# Reading a nanobody interface on an IS110-like transposase domain

The target is a protein from ecological metagenomes annotated as containing an IS110-like transposase N-terminal domain; this sequence may be just one domain of it. The site combines an exposed strand with neighboring helices and loops.

Target: MYYIGIDVSKKDLSVFDGKKDLKFINKEGLKSFKKYLKKKVNFSDLVITFEPTGVYSLYLKEFCAKNSIKAYIVNPKKSHNFTRALGKRSKTDKIDARILYQFHKLIDLKVSSSR

Starting nanobody: QVQLQESGGGLVQAGGSLRLSCAASGGTFGLKSMAWFRQAPGKAREFAAGIRVGTGSTDYEDSVKGRFTISRDNAKNTMYLQMNSLKPEDTAVYYCAALFVEYEPGTPIPYIDVYWGKGTQVTVSS

In silico complex, binder last:
């Protein structure tokens, strides 16, 4: 399994792919993001984790659905102790792409092959 | 809702050892994983080590591999972090995290619910 964390903003997708931090323009940059992903991994082995940002995360959700990419969403209602105040969170409270990547990696039981 | 209580932090000389504990109580049904994250002053919180409840498999950040060992006592719902060969760059507040997965009806996209402890300070002097 190949895990990617994405922090979604109005302008950007801030991506952590396990080694590098990358940025793509939200919506318009999804074609470039797709090309990047195809060079890296078969989409059947890809899982993307993001935190919802209202309407701005819709493009990424549709992208994952259209390309049959598994996705997980960090639940903002359950994250209220850390990321409760969407849009006005301090940067120290933000769940960044590196943390989102690691969260999914920790919940996937098939990661046992990650030895 | 789950409650997390960390303990075991403190001041230690470089090269020394500490053992952190995180006890989980009050709603542990469905717990998938527990992890330690750490945050140095002025820096973003970063992953240190994690353990999956079902399989017991572990994952480590490269900077702590071979020095830190995460373990869990299933009967007590308590996670431990044995920290050996400590370095000044290990100085941080260490946070316990507990991860659950829930599914909304009618959607194939599961949610990750994350609960954090209050943190415990680890200070490594040179």
């Amino acid at each position: 399994m190949y895990y990617i964390g994405i922090d979604v903003s109005k302008k950007d997708l801030s991506v952590f792919d396990g080694k590098k931090d990358l940025k793509f323009i939200n919506k318009e940059g999804l074609k470039s993001f797709k090309k990047y992903l195809k060079k890296k991994v078969n989409f059947s082995d890809l899982v993307i984790t993001f935190e919802p940002t209202g309407v701005y995360s819709l493009y990424l959700k549709e992208f994952c659905a259209k390309n049959s990419i598994k996705a997980y969403i960090v639940n903002p209602k359950k994250s209220h102790n850390f990321t409760r105040a969407l849009g006005k969170r301090s940067k120290t409270d933000k769940i960044d792409a590196r943390i989102l990547y690691q969260f999914h990696k920790l919940i996937d039981l098939k990661v046992s092959s990650s030895r | 809702q789950v409650q997390l209580q960390e303990s075991g932090g403190g001041l230690v000389q470089a090269g020394g050892s500490l053992r952190l504990s995180c006890a989980a109580s009050g709603g542990t049904f469905g717990l998938k994983s527990m992890a330690w994250f750490r945050q140095a002053p002025g820096k973003a919180r970063e992953f240190a080590a994690g353990i999956r409840v079902g399989t017991g498999s572990t994952d480590y950040e490269d900077s702590v591999k071979g020095r830190f060992t995460i373990s869990r006592d299933n009967a007590k719902n308590t996670m431990y972090l044995q920290m050996n060969s400590l370095k000044p760059e290990d100085t941080a507040v260490y946070y316990c995290a507990a991860l659950f997965v829930e599914y909304e009806p009618g959607t194939p996209i599961p949610y990750i619910d994350v609960y954090w402890g209050k943190g415990t300070q680890v200070t490594v002097s040179s």

Numbering is sequential along each chain rather than following an antibody scheme. All structures and binding changes here are computed, and none is confirmed by measurement.

Initially, the binder's CDR3 pairs with the target strand around Ile73, while its framework and CDRs cover target Phe82, Phe103 and Leu106. Each candidate alters the parent, the best design so far. Substitutions always refer to the binder.

## 1. Positions 101 and 109

In CDR3, Val101 touches target Ile107, and Ile109 touches target Ile73. Binding is evaluated for p.Val101Thr with p.Ile109Leu, which together are predicted neither to help nor to hurt. Thr101 makes no lasting contact, while Leu109 reaches target Ala71 and Ile73, so loss and gain may cancel. The parent stays.

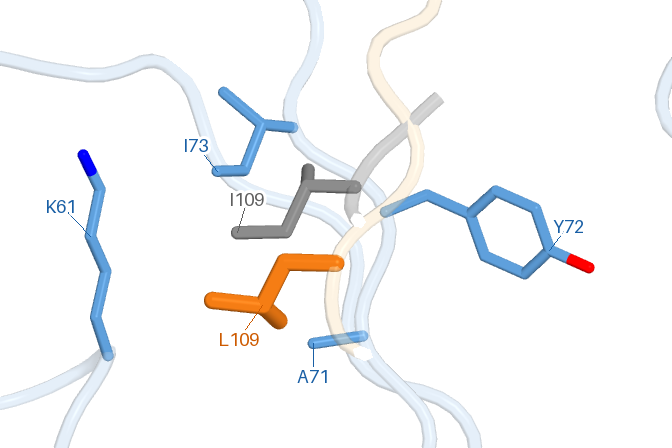
The p.Ile109Leu site beside target Ala71 and Ile73, with the old side chain gray, the new one orange and target residues blue. These views use one predicted model apiece and draw its polar contacts as dashes; the description keeps to bonds found in a majority of the models.

## 2. Position 33

Ser33 in CDR1 rests against target Leu106 and hydrogen-bonds to its backbone. With p.Ser33Ile, the predicted association seems to deteriorate. No reliable placement emerges, but the missing hydroxyl and added bulk are plausible causes. Ser33 stays.

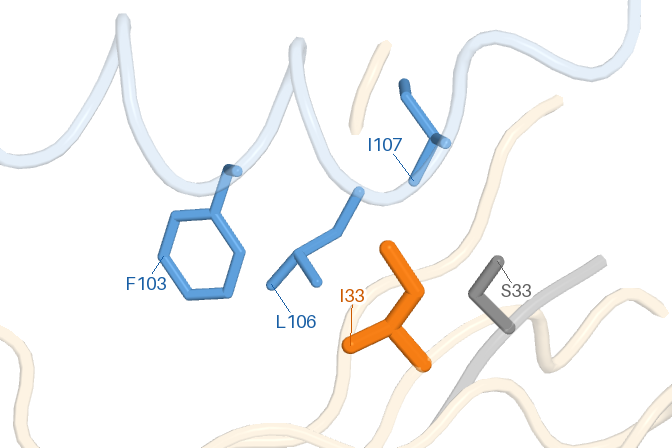
The p.Ser33Ile site with target Phe103, Leu106 and Ile107.

## 3. Position 97

Let's talk about p.Ala97Phe, at the base of CDR3, where alanine has no stable target contact. It is predicted to help binding. The ring meets target Phe103 and Leu106, probably filling hydrophobic space beyond alanine's reach. This candidate becomes the parent.

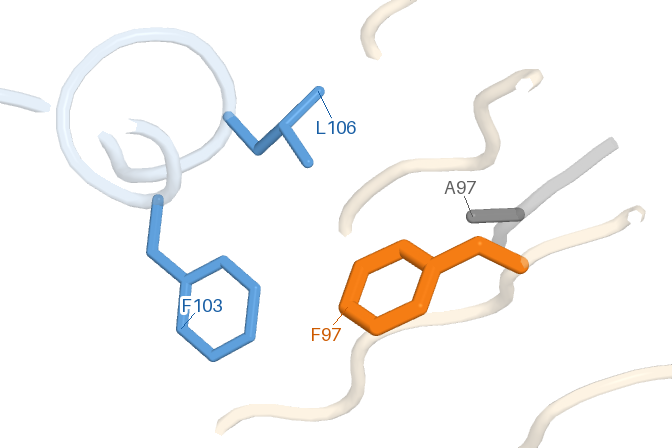
The p.Ala97Phe site with target Phe103 and Leu106.

## 4. Positions 35, 97 and 99

Ala35 in CDR1 touches target Leu106, Phe97 touches target Phe103 and Leu106, and Leu99 in CDR3 touches target Ile107. Combining p.Ala35Leu, p.Phe97Tyr and p.Leu99Met is strongly unfavorable for predicted binding. The complex cannot be modelled dependably. Crowding or a buried hydroxyl could be responsible, but no single substitution can be blamed. None is kept.

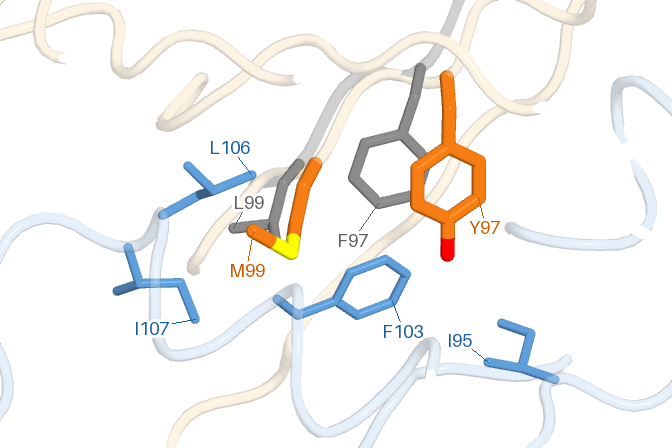
The p.Leu99Met and p.Phe97Tyr sites with target Phe103, Leu106 and Ile107.

## 5. Positions 110 and 114

In CDR3, Pro110 lies against target Tyr72 and bonds to the Ile73 backbone; Val114 touches target Val74 and Phe103. Together, p.Pro110Gly and p.Val114Trp seem to enhance predicted affinity greatly.

The binder shifts. Gly110, which has the backbone NH that proline lacks, hydrogen-bonds with both target Ala71 and Ile73. Trp114 nestles among target Val74, Lys78, Ser79, Phe82 and Phe103, and hydrogen-bonds to Lys78 and Asn81. Longer strand pairing and fuller packing may both contribute. Both substitutions carry forward.

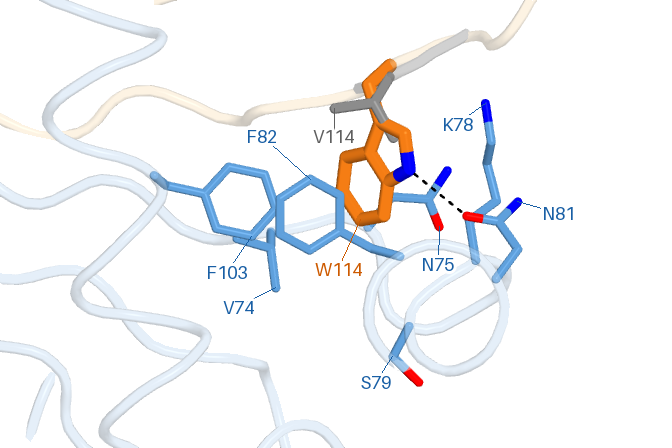
The p.Val114Trp site with target Lys78, Asn81, Phe82 and Phe103, the old binder superposed on the new pose.

## 6. Positions 109 and 112

Ile109 now contacts target Lys61 and Ile73, while Ile112 in CDR3 covers target Tyr72, Val74, Phe103 and Ile107. Binding is evaluated for p.Ile109His with p.Ile112Ser, a pair predicted to hurt it badly. His109 gains a hydrogen bond to the target Lys61 backbone. Ser112 preserves strand pairing but, of that hydrophobic patch, touches only Val74. Lost burial is a likely cost, though histidine may share responsibility. The parent stays.

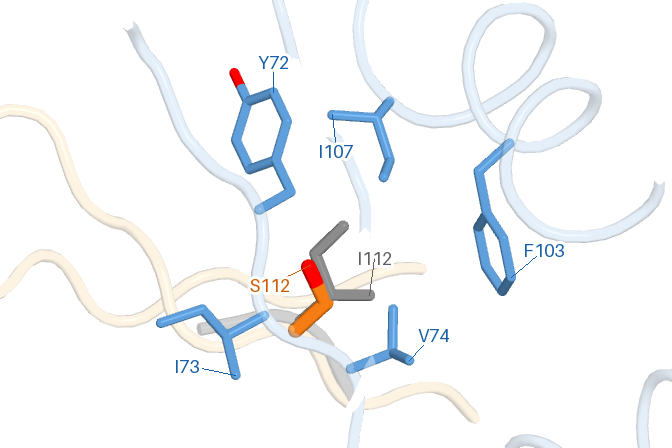
The p.Ile112Ser site with target Tyr72, Val74, Phe103 and Ile107.

## 7. Positions 57 and 112

Ser57 in CDR2 grazes target Leu109, and Ile112 covers the patch just described. With p.Ser57Pro and p.Ile112Val, the predicted association seems to improve. Pro57 remains peripheral. Val112 gives up target Phe103 but retains the other contacts, as suits a hydrophobic, strand-favoring residue. The contacts do not explain the gain. This candidate becomes the parent.

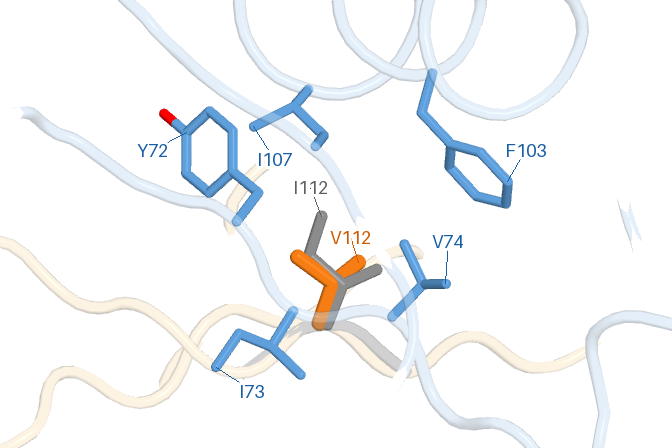
The p.Ile112Val site with target Tyr72, Val74, Phe103 and Ile107.

## 8. Positions 50 and 58

Let's talk about p.Gly50Phe and p.Thr58Asn in CDR2, where the old residues skim target Leu109 and Lys110, respectively. The pair is predicted to hurt binding. Asn58 makes no lasting contact. Phe50 reaches target Leu106, but binder Phe37 and Phe47 lose it, suggesting that the new ring displaces existing packing. Neither substitution is kept.

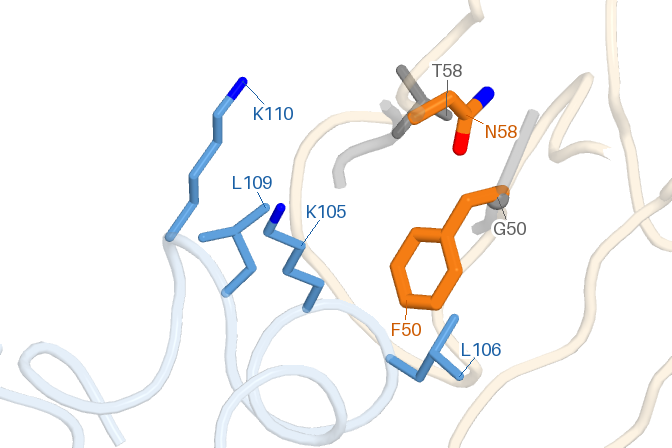
The p.Gly50Phe and p.Thr58Asn sites with target Leu106, Leu109 and Lys110.

## 9. Positions 58 and 99

Thr58 only brushes target Lys110, whereas Leu99 sits against target Leu106 and Ile107. Combining p.Thr58Phe and p.Leu99Tyr is strongly unfavorable for predicted binding. Phe58 stays marginal. Tyr99 hydrogen-bonds to target His104 but leaves Leu106, and binder Val112 loses its backbone bond with target Asn75. The larger ring may disturb CDR3's seating. The parent stays.

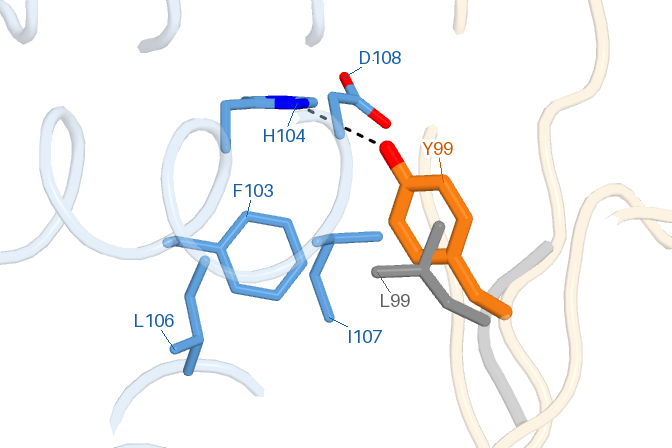
The p.Leu99Tyr site with target His104, Leu106 and Ile107.

## 10. Positions 52 and 102

Arg52 in CDR2 hydrogen-bonds to the target Asp108 backbone; Glu102 in CDR3 has no stable contact. Together, p.Arg52Leu and p.Glu102Lys seem to leave predicted affinity intact. Leu52 lies against target Asp108 and Leu109, perhaps trading a hydrogen bond for comparable packing, and Lys102 stays unengaged. The parent is unchanged.

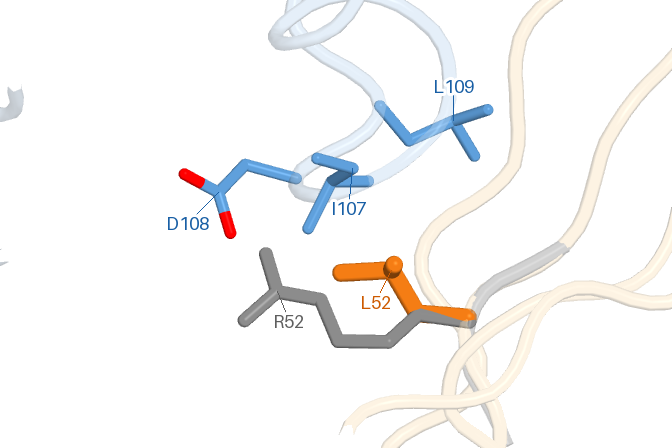
The p.Arg52Leu site with target Asp108 and Leu109.

## 11. Positions 33 and 59

Ser33 bonds to the target Leu106 backbone, and Asp59 in CDR2 grazes target Leu109. Binding is evaluated for p.Ser33Phe with p.Asp59Asn, which together are predicted to hurt it severely. Both new residues touch target Leu109, and Phe33 also touches Leu106, but the hydrogen bond disappears. As in candidate 2, losing the small hydroxyl side chain is a plausible cause. Neither substitution is kept.

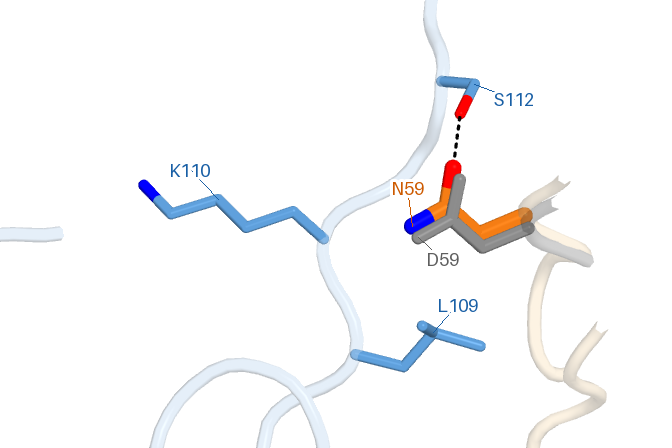
The p.Asp59Asn site with target Leu109, Lys110 and Ser112.

## 12. Positions 110 and 112

Gly110 pairs with target Ala71 and Ile73, and Val112 contacts target Tyr72, Val74 and Ile107. With the reversions p.Gly110Pro and p.Val112Ile, the predicted association seems to deteriorate sharply. Ile112 regains target Phe103 and Pro110 regains Tyr72, but the bond to Ala71 is lost. Since isoleucine served well in candidate 5, interrupted strand pairing is the likelier main cause. The parent stays.

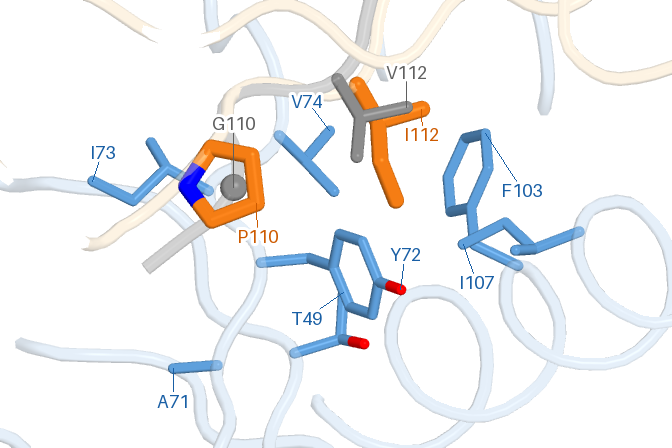
The p.Val112Ile and p.Gly110Pro sites with target Ala71, Tyr72, Ile73 and Phe103.

## 13. Positions 52, 100 and 102

Let's talk about p.Arg52Leu, p.Phe100Thr and p.Glu102Lys. Arg52 bonds to the target Asp108 backbone, while the two CDR3 residues have no stable contact. The trio is predicted to help binding.

Leu52 again meets target Asp108 and Leu109, and binder Phe47 gains target Leu109 and Val111. Only p.Phe100Thr distinguishes this from candidate 10, so it makes the difference in this combination. Thr100 has no lasting contact either, suggesting an indirect effect, perhaps on loop shape. All three carry forward.

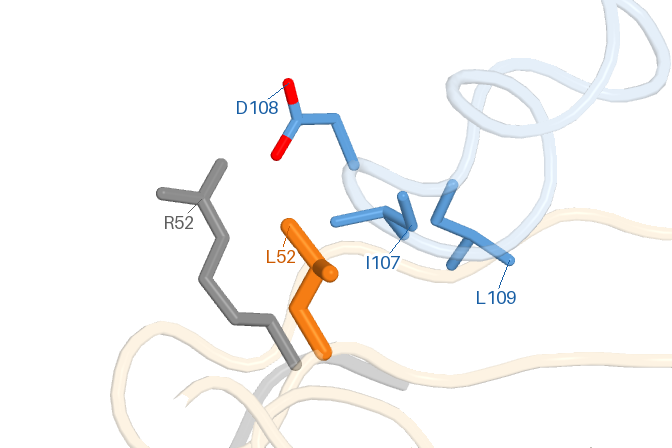
The p.Arg52Leu site with target Ile107, Asp108 and Leu109.

## 14. Position 114

Trp114 spans target Val74, Asn75, Lys78, Ser79, Phe82 and Phe103, and hydrogen-bonds to Lys78 and Asn81. The substitution p.Trp114Leu is neutral for predicted binding. Leucine retains target Lys78, Phe82 and Phe103, including the Lys78 hydrogen bond, so the indole's extra contacts appear dispensable. The parent keeps tryptophan.

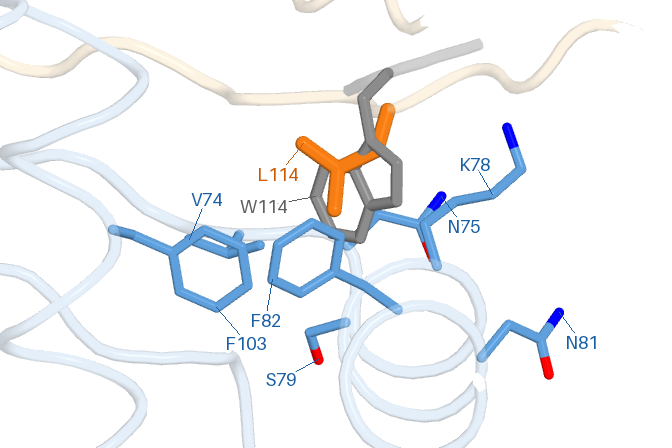
The p.Trp114Leu site with target Lys78, Asn81, Phe82 and Phe103.

## 15. Positions 33, 104 and 114

Ser33 bonds to target Leu106, Glu104 in CDR3 forms a salt bridge with target Lys61, and Trp114 occupies its pocket. Together, p.Ser33Gly, p.Glu104Asp and p.Trp114Val seem to diminish predicted affinity greatly. Gly33 loses the hydrogen bond, the shorter Asp104 loses the bridge, and Val114 retains only target Lys78 and Phe103. Any of these losses could contribute. The parent stays.

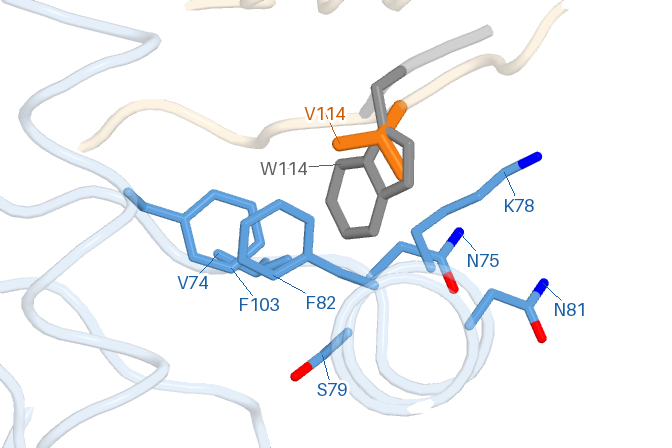
The p.Trp114Val site with target Lys78, Phe82 and Phe103.

## What this target wants

Candidate 13 is the best overall, with a confidently modelled interface and far better predicted binding than the start. It carries p.Arg52Leu, p.Ser57Pro, p.Ala97Phe, p.Phe100Thr, p.Glu102Lys, p.Pro110Gly, p.Ile112Val and p.Val114Trp.

Final nanobody: QVQLQESGGGLVQAGGSLRLSCAASGGTFGLKSMAWFRQAPGKAREFAAGILVGTGPTDYEDSVKGRFTISRDNAKNTMYLQMNSLKPEDTAVYYCFALTVKYEPGTPIGYVDWYWGKGTQVTVSS

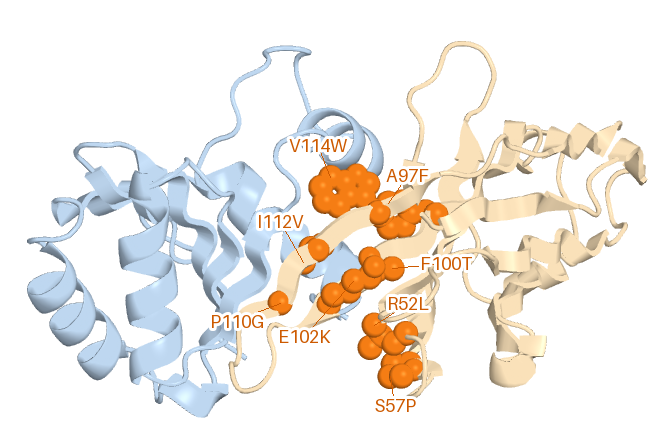
The final complex, with the target pale blue, the binder pale orange and side chains differing from the start as orange spheres.

The predictions favor a CDR3 that pairs with the target backbone at Ala71, Ile73 and Asn75. On the binder, that means glycine at 110, a branched hydrophobic residue at 112, preferably valine in the combinations tried, and tryptophan or leucine at 114 against target Phe82 and Phe103.

They also favor hydrophobic cover around target Leu106 and Ile107 from binder Phe37, Phe47, Phe97 and Leu99, with Ser33 bonding to the Leu106 backbone. The best model adds salt bridges from binder Lys32, Glu104 and Asp113 to target Asp108, Lys61 and Lys78, respectively, though none is tested alone.

Predicted binding argues against replacing binder Ser33 and, on evidence from combined substitutions, against proline at 110, serine at 112 and extra bulk at 35, 50 or 99.